Nanobody mutations at a predicted interface with CutA

A tryptophan on a strand, with a tyrosine close by, marked the binding site on the divalent-cation tolerance protein CutA from Nitrospirota. All structures here were computed, and each outcome reflects a prediction about the interface, not a measured affinity.

Target sequence: MGTNSQDVWVVMVTVPNQEEADKIVDQTVGSHQAACATTIPLVHSTYWWEGKLVKDQETMVLLKTTVEKFQALQETIKKMHSYKVPEIIALPVMAGLPQYLEWVRDETH

Starting nanobody: QVQLVETGGGLVQAGGSLRLSCAASGSTDSDYDMGWFRQAPGKEREFVATIYEKNGSTYYADSVKGRFTISRDNGKNMVYLQMHSLKPEDTAIYYCAANTESRGSHRNAFDYWGQGTQVTVSS

This is the structural model for those sequences.
Amino acid sequence: MGTNSQDVWVVMVTVPNQEEADKIVDQTVGSHQAACATTIPLVHSTYWWEGKLVKDQETMVLLKTTVEKFQALQETIKKMHSYKVPEIIALPVMAGLPQYLEWVRDETH
Amino acid sequence: QVQLVETGGGLVQAGGSLRLSCAASGSTDSDYDMGWFRQAPGKEREFVATIYEKNGSTYYADSVKGRFTISRDNGKNMVYLQMHSLKPEDTAIYYCAANTESRGSHRNAFDYWGQGTQVTVSS
């Protein structure tokens, strides 16, 4: 009963800038590995690196896809991404407008 | 271990050009990301440009886009910053940086830093 939305995933990807975000979005949405991508053009990343607190400015991409497409999506993003170990993480959708979720399923076939 | 040595800094008039070089040495080959950062007096170190090993992509700070070009000499462990149309606000110490970790996951995640080379742009 709780699986009606959980096959729809939001995949979060951090990239160095908008130009890389655009390339990844065009390929992944254009090939139906994701139904939709929303780009947040400026995010602030803070993290520990080599014993120092580092601050970055990056771009975030939120891709709506399905569990069945995730492996292909991840491989495409990994191949295109400038970073050696990019942030590619998926969050299952716990609830959503049923017609929107069905649209995501329809566009990722 | 990687050691980075910058050269090519100096005094230049506004509108002029400089080419900075960075030699990487140690037990590395050409599998590292390279970047340039700069620090003006009393300011934090800021990103200038990066060239990524994985796909050869280059990225620039907005303040230098169209004026600076980062490039890499294949197999020579050299990276360059070609600077054109220099402005007084480009005056800074310029640092070469490298990320030789296989875990590079962010734009500014660099492990090794050079000692810096001074660039002074007079009006």

Numbering is sequential along each chain. In the starting model, the binder's CDR3 lay against that aromatic pair, target W49 and Y47, and the acidic strand bearing D56 and E58. CDR2 met target P16, N17 and E20 and the loop around S82 and Y83, while CDR1 reached target K84. Each round mutated the best design so far, called the incumbent.

Round 1 introduced S102P in CDR3, and predicted binding was improved. Serine had only grazed target K84 and V85. Proline rested against target W49 and V85 and formed a backbone hydrogen bond with V85, perhaps because its ring held the loop in a suitable shape. Binder D33 gained a salt bridge to target K84, although binder H106 lost contact with target Y47 and E58. The mutation was carried forward.

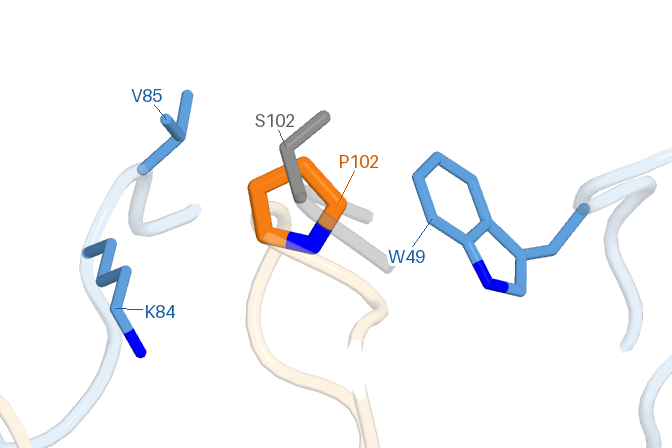
S102P with target W49, K84 and V85, the old binder laid onto the new pose, with the old side chain gray, the new one orange and target residues blue. These views use one predicted model apiece and draw its polar contacts as dashes; only those that persist from model to model count as bonds in the text.

Round 2 tested S105D in CDR3, and predicted binding was essentially unchanged. The serine had hydrogen-bonded to target Y47 and D56, whereas aspartate made no lasting contact. New hydrogen bonds from binder E101 to target Y47 and binder R103 to target T14 may have compensated. The incumbent was retained.

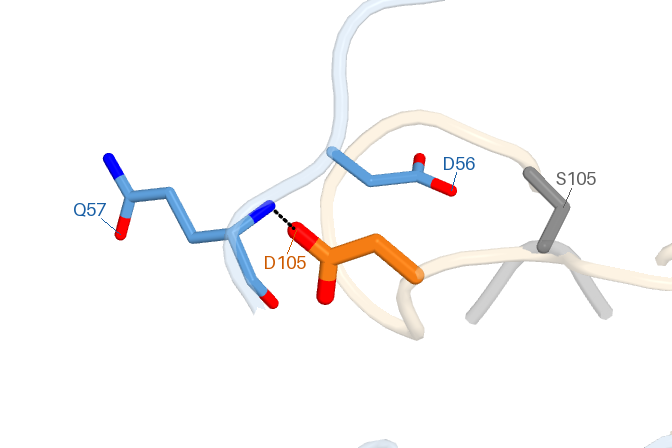
S105D with target D56 and Q57, the old binder laid onto the new pose.

In round 3, Y112F in CDR3 left computed binding about level. Neither ring engaged the target steadily, suggesting that the hydroxyl mattered little, although binder S105 and H106 each lost a hydrogen bond. Tyrosine was kept.

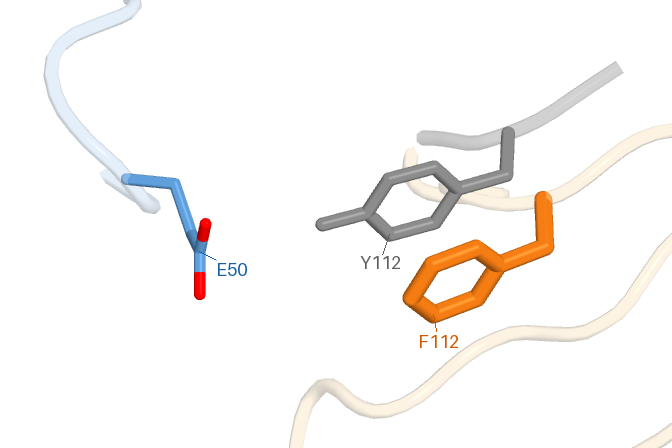
Y112F with target E50.

Round 4 made G104V in CDR3, and computed binding went down. Glycine's backbone had hydrogen-bonded to target Y83. Valine instead leaned on target W49, while binder P102 lost both its W49 contact and its backbone bond to target V85. The added side chain appeared to displace the proline, and it was not kept.

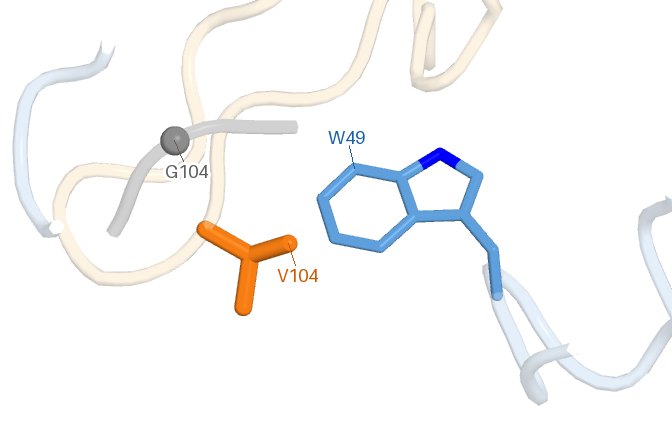
G104V with target W49, the old binder laid onto the new pose.

Round 5 tried Y52T in CDR2, with a large predicted loss. The tyrosine had lain against target P16, S82 and Y83, a surface that threonine is probably too short to cover. The variant could not be placed reliably on the target, so its contacts were unknown.

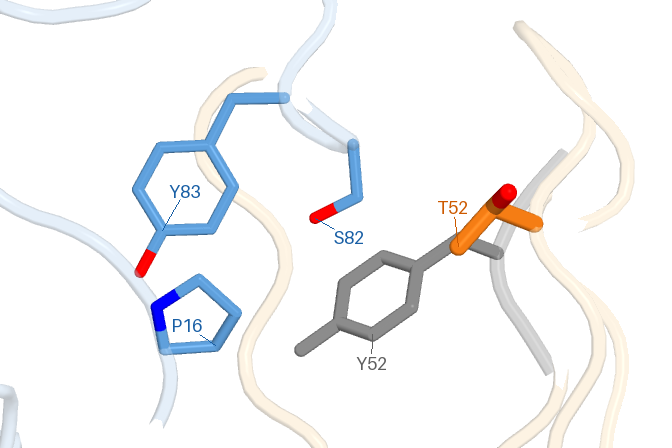
Y52T with target P16, S82 and Y83.

Round 6 combined R103V and H106R in CDR3, and the pair was computed to be unfavorable. Valine preserved contact with target V85 but lacked the former hydrogen bond to the target W48 backbone. Histidine had touched target P16 and Q57, whereas the new arginine turned toward S45, Y47 and Y83 and formed salt bridges with E58 and E87. These did not appear to offset the losses, which included binder S105's hydrogen bonds and binder P102's contact with target W49. Neither mutation was tested alone.

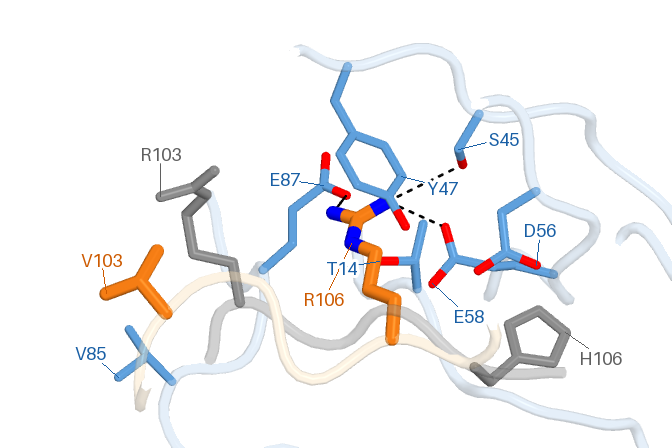
R103V and H106R with target S45, Y47, E58, V85 and E87.

In round 7, S105Q reduced predicted binding. Glutamine exchanged serine's hydrogen bonds to target Y47 and D56 for contact with V85, and binder P102 lost its backbone bond to that valine. Since aspartate had given up the same serine bonds without penalty, the longer side chain was the likelier problem.

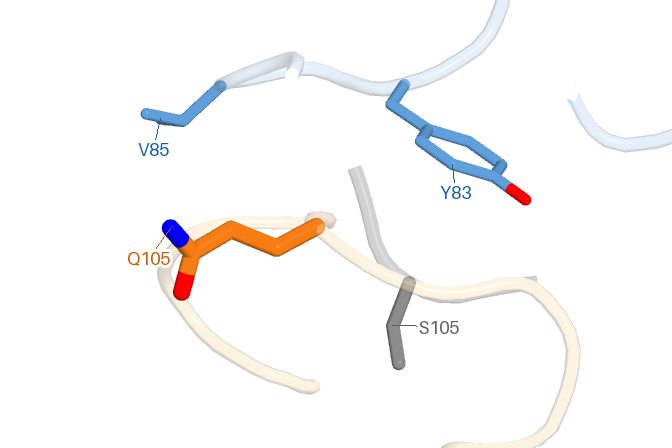
S105Q with target Y83 and V85, the old binder laid onto the new pose.

Round 8 paired Y52N with Y112F, and the variant was expected to be a weaker binder. No dependable model of the complex emerged. Y112F alone had been neutral, which pointed to removal of the binder Y52 ring from target P16, S82 and Y83 as the probable cause.

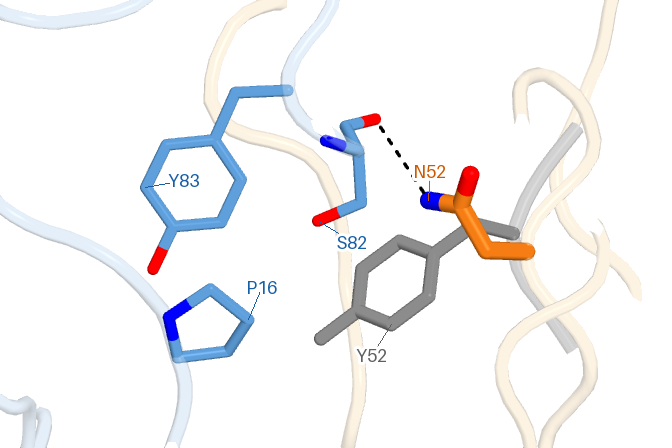
Y52N with target P16, S82 and Y83.

Round 9 brought K54Y in CDR2 together with D111L in CDR3, and computed binding went down. Lysine had hydrogen-bonded to the backbone of target K78, H81 and Y83, whereas tyrosine simply lay along S82, Y83 and K84. Leucine removed a negative charge near target E50 but also a hydrogen bond to W49. Binder D33 lost its salt bridge too, and either mutation could have contributed.

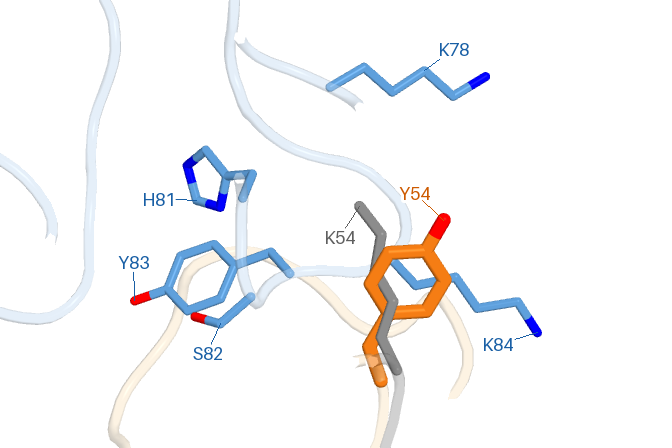
K54Y with target K78, H81, S82, Y83 and K84.

Round 10 combined E53D in CDR2 with the reversion P102S, giving a predicted loss. In the incumbent, binder E53 formed a salt bridge with target K84, and the proline sat against target W49 and V85. The variant's placement was too uncertain to interpret. The result agreed with round 1, although shortening the acidic side chain may also have mattered.

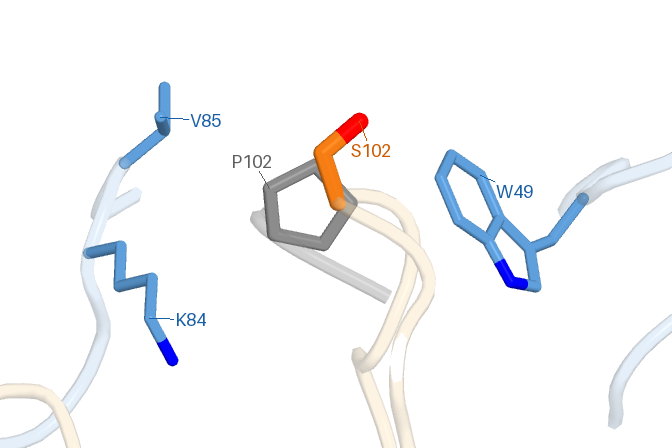
P102S with target W49, K84 and V85, the variant laid onto the earlier design's pose.

Round 11 introduced S57Q in CDR2 and H106W in CDR3, and computed binding went up. Serine had scarcely reached target S82, while the longer glutamine hydrogen-bonded to target K23. Tryptophan kept histidine's contact with target P16 and extended to N17, giving up target Q57. Binder Y59 also settled against target E20, and binder E101 and R103 engaged target Y47. Greater reach and a broader ring may both have helped, but their effects were not separated. Both mutations entered the incumbent.

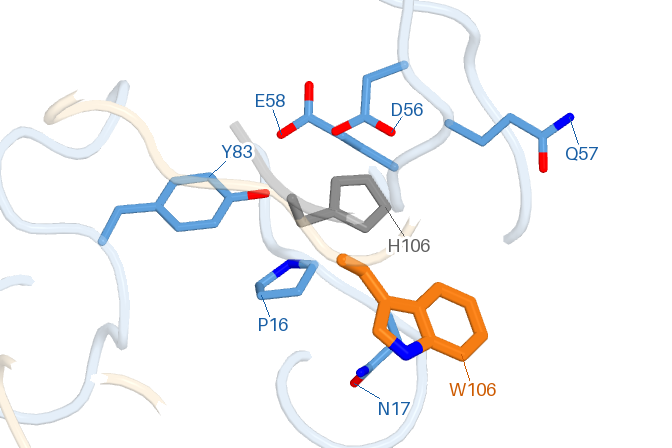
H106W with target P16, N17, D56 and Q57.

In round 12, E101N in CDR3 was computed to be favorable. Glutamate had touched target Y47 and W49 and hydrogen-bonded to Y47. Asparagine retained only the W49 contact, and binder R103 lost a salt bridge to target E87, so the contacts did not explain the gain. Removing a negative charge near an acidic surface was one possible reason. The mutation was carried forward.

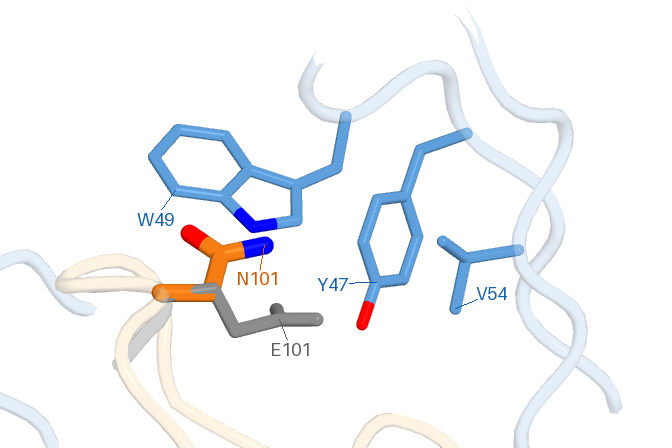
E101N with target Y47, W49 and V54.

Round 13 tested R103T with S105Y, and predicted binding was greatly reduced. Arginine had rested on target Y47 and formed a salt bridge with E58, whereas threonine only skimmed Y83 and V85. Tyrosine spread across target Y47, D56 and E58 without serine's hydrogen bond to D56. Both the lost charge pair and the added bulk were plausible causes.

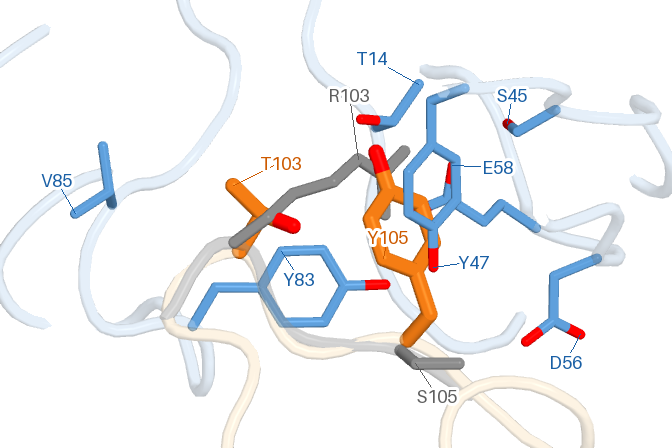
R103T and S105Y with target Y47, D56, E58, Y83 and V85.

Round 14 combined K54Y and W106K, and computed binding went down sharply. Tyrosine touched target K84 but made none of binder K54's bonds to the target backbone. The new lysine at 106 left target P16 and N17 for the region around Y47 and a salt bridge with E58. Binder D31 and D33 lost their bonds to target K84, as did binder Q57 to target K23. As in round 6, a new salt bridge from position 106 did not rescue a double mutant.

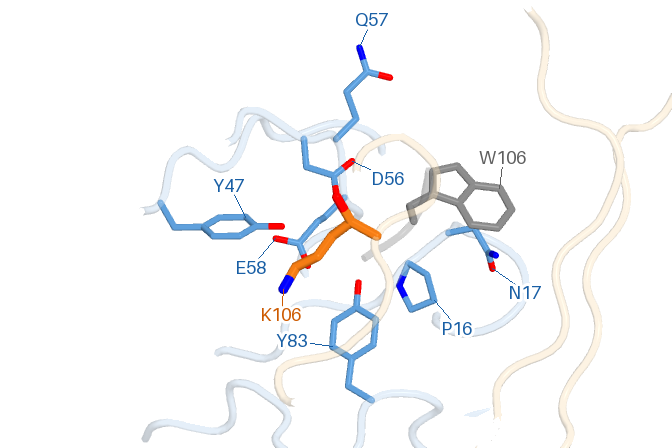
W106K with target P16, N17, Y47 and E58.

Round 15 made K54V alone, which was expected to give a weaker binder. Valine contacted target S82 and K84, but its side chain could not donate hydrogen bonds to the backbone of K78, H81 and Y83. This suggested that lysine's amino group suited the carbonyls where the target helix gives way to a loop, and that nonpolar contact was a poor substitute.

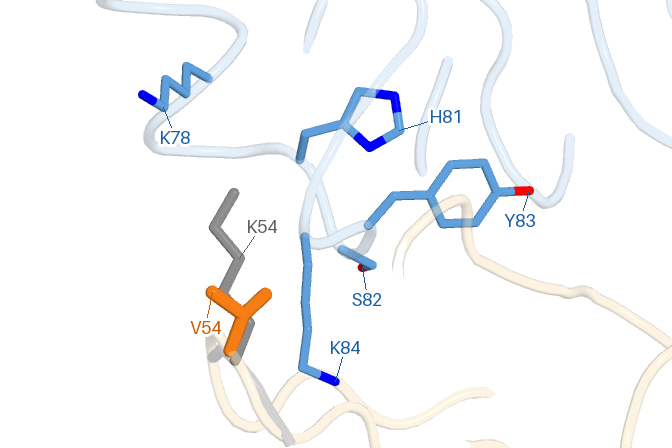
K54V with target K78, H81, S82, Y83 and K84.

Round 16 joined Y59M in CDR2 to N101V in CDR3, and the pair was computed to be strongly unfavorable. Tyrosine had lain against target N17 and E19 and hydrogen-bonded to E20, while methionine touched P16 and N17 without that bond. Valine kept the contact with target W49 and added Y47. Elsewhere in CDR2, binder E53 lost its salt bridge to target K84 and binder Q57 its bond to target K23. The loss could not be assigned to one mutation.

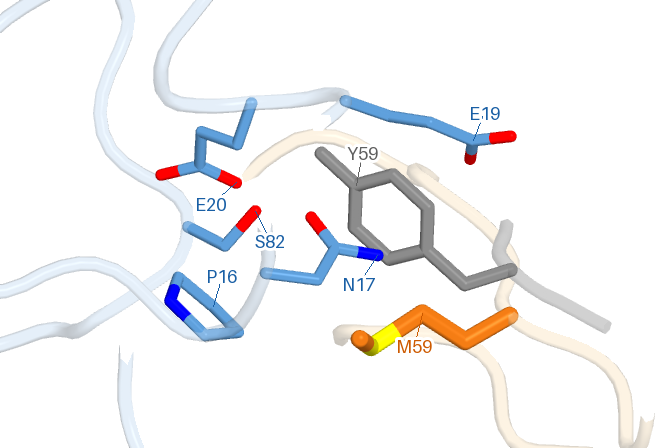
Y59M with target P16, N17, E19 and E20.

In round 17, S105L produced a predicted loss. Leucine gave up the hydrogen bond to target D56 and made only glancing contact with Y47, V54, D56 and Y83. New bonds from binder N101 to target Y47 and binder R103 to target E87 did not make up the difference. The result again suggested that position 105 preferred a small polar residue.

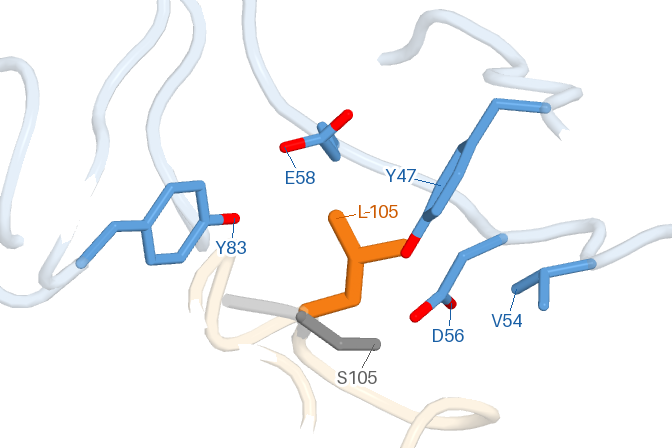
S105L with target Y47, V54, D56 and Y83.

Round 18 examined Y59L, and computed binding went down steeply. Leucine still touched target N17 but lost E19 and the hydrogen bond to E20, and binder W106 came away from target P16 and N17. The tyrosine therefore seemed both to anchor CDR2 through its hydroxyl and to support the tryptophan's position.

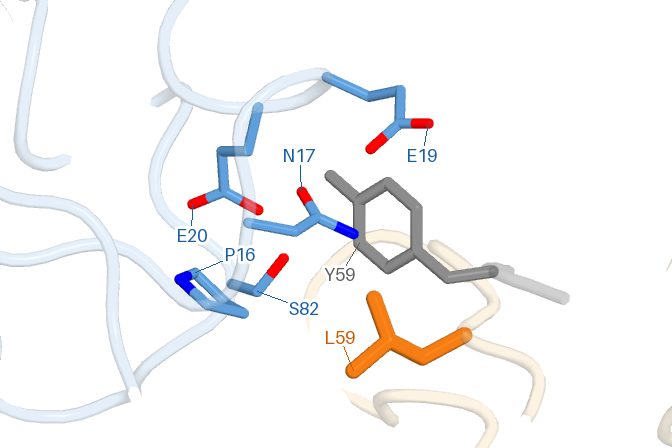
Y59L with target P16, N17, E19 and E20.

Round 19 placed T100F in CDR3, and predicted binding was about the same. Phenylalanine, like threonine, only brushed target W49, so the larger ring added no firm packing. Binder D31 exchanged its backbone hydrogen bond to target K84 for a salt bridge. The incumbent was retained.

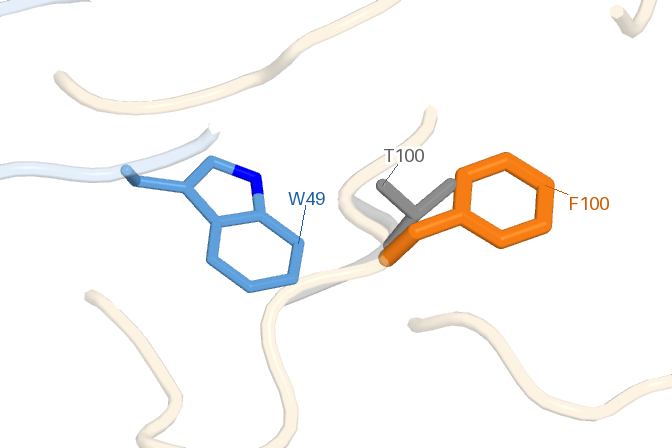
T100F with target W49.

The best design overall was that of round 12, carrying S57Q, E101N, S102P and H106W. It was expected to be a much stronger binder than the starting nanobody, although its interface was predicted with only moderate confidence.

Final sequence: QVQLVETGGGLVQAGGSLRLSCAASGSTDSDYDMGWFRQAPGKEREFVATIYEKNGQTYYADSVKGRFTISRDNGKNMVYLQMHSLKPEDTAIYYCAANTNPRGSWRNAFDYWGQGTQVTVSS

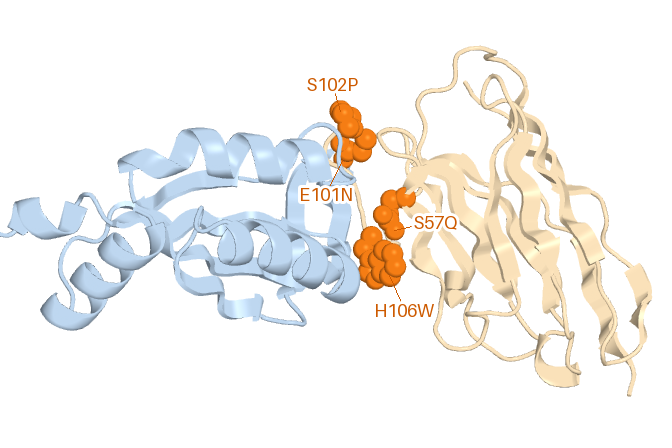
The whole final complex, with the target pale blue, the binder pale orange and the side chains that differ from the start as orange spheres.

In CDR2, the predictions favored tyrosine at binder position 52 over target P16, S82 and Y83, and tyrosine at 59 with its hydroxyl on target E20. Replacing either alone caused a large predicted loss. They also favored lysine at 54 as a donor to the target backbone. In CDR3, they favored proline at 102 against target W49, neutral asparagine over glutamate at 101, glycine at 104 and a small polar residue at 105. Glutamine at 57, reaching target K23, and tryptophan at 106, covering target P16 and N17, were favored as a pair. The best model also matched binder D33 and E53 with target K84 and binder R103 with target E58, although those charges were not tested singly. Added aromatic bulk at 100 and loss of the hydroxyl at 112 made little difference. The predictions argued against smaller, nonaromatic residues at 52 or 59, bulk at 104 or 105, and trading the hydrogen bonds of binder K54 for packing. Less certainly, since only double mutants tested it, they disfavored lysine or arginine at 106.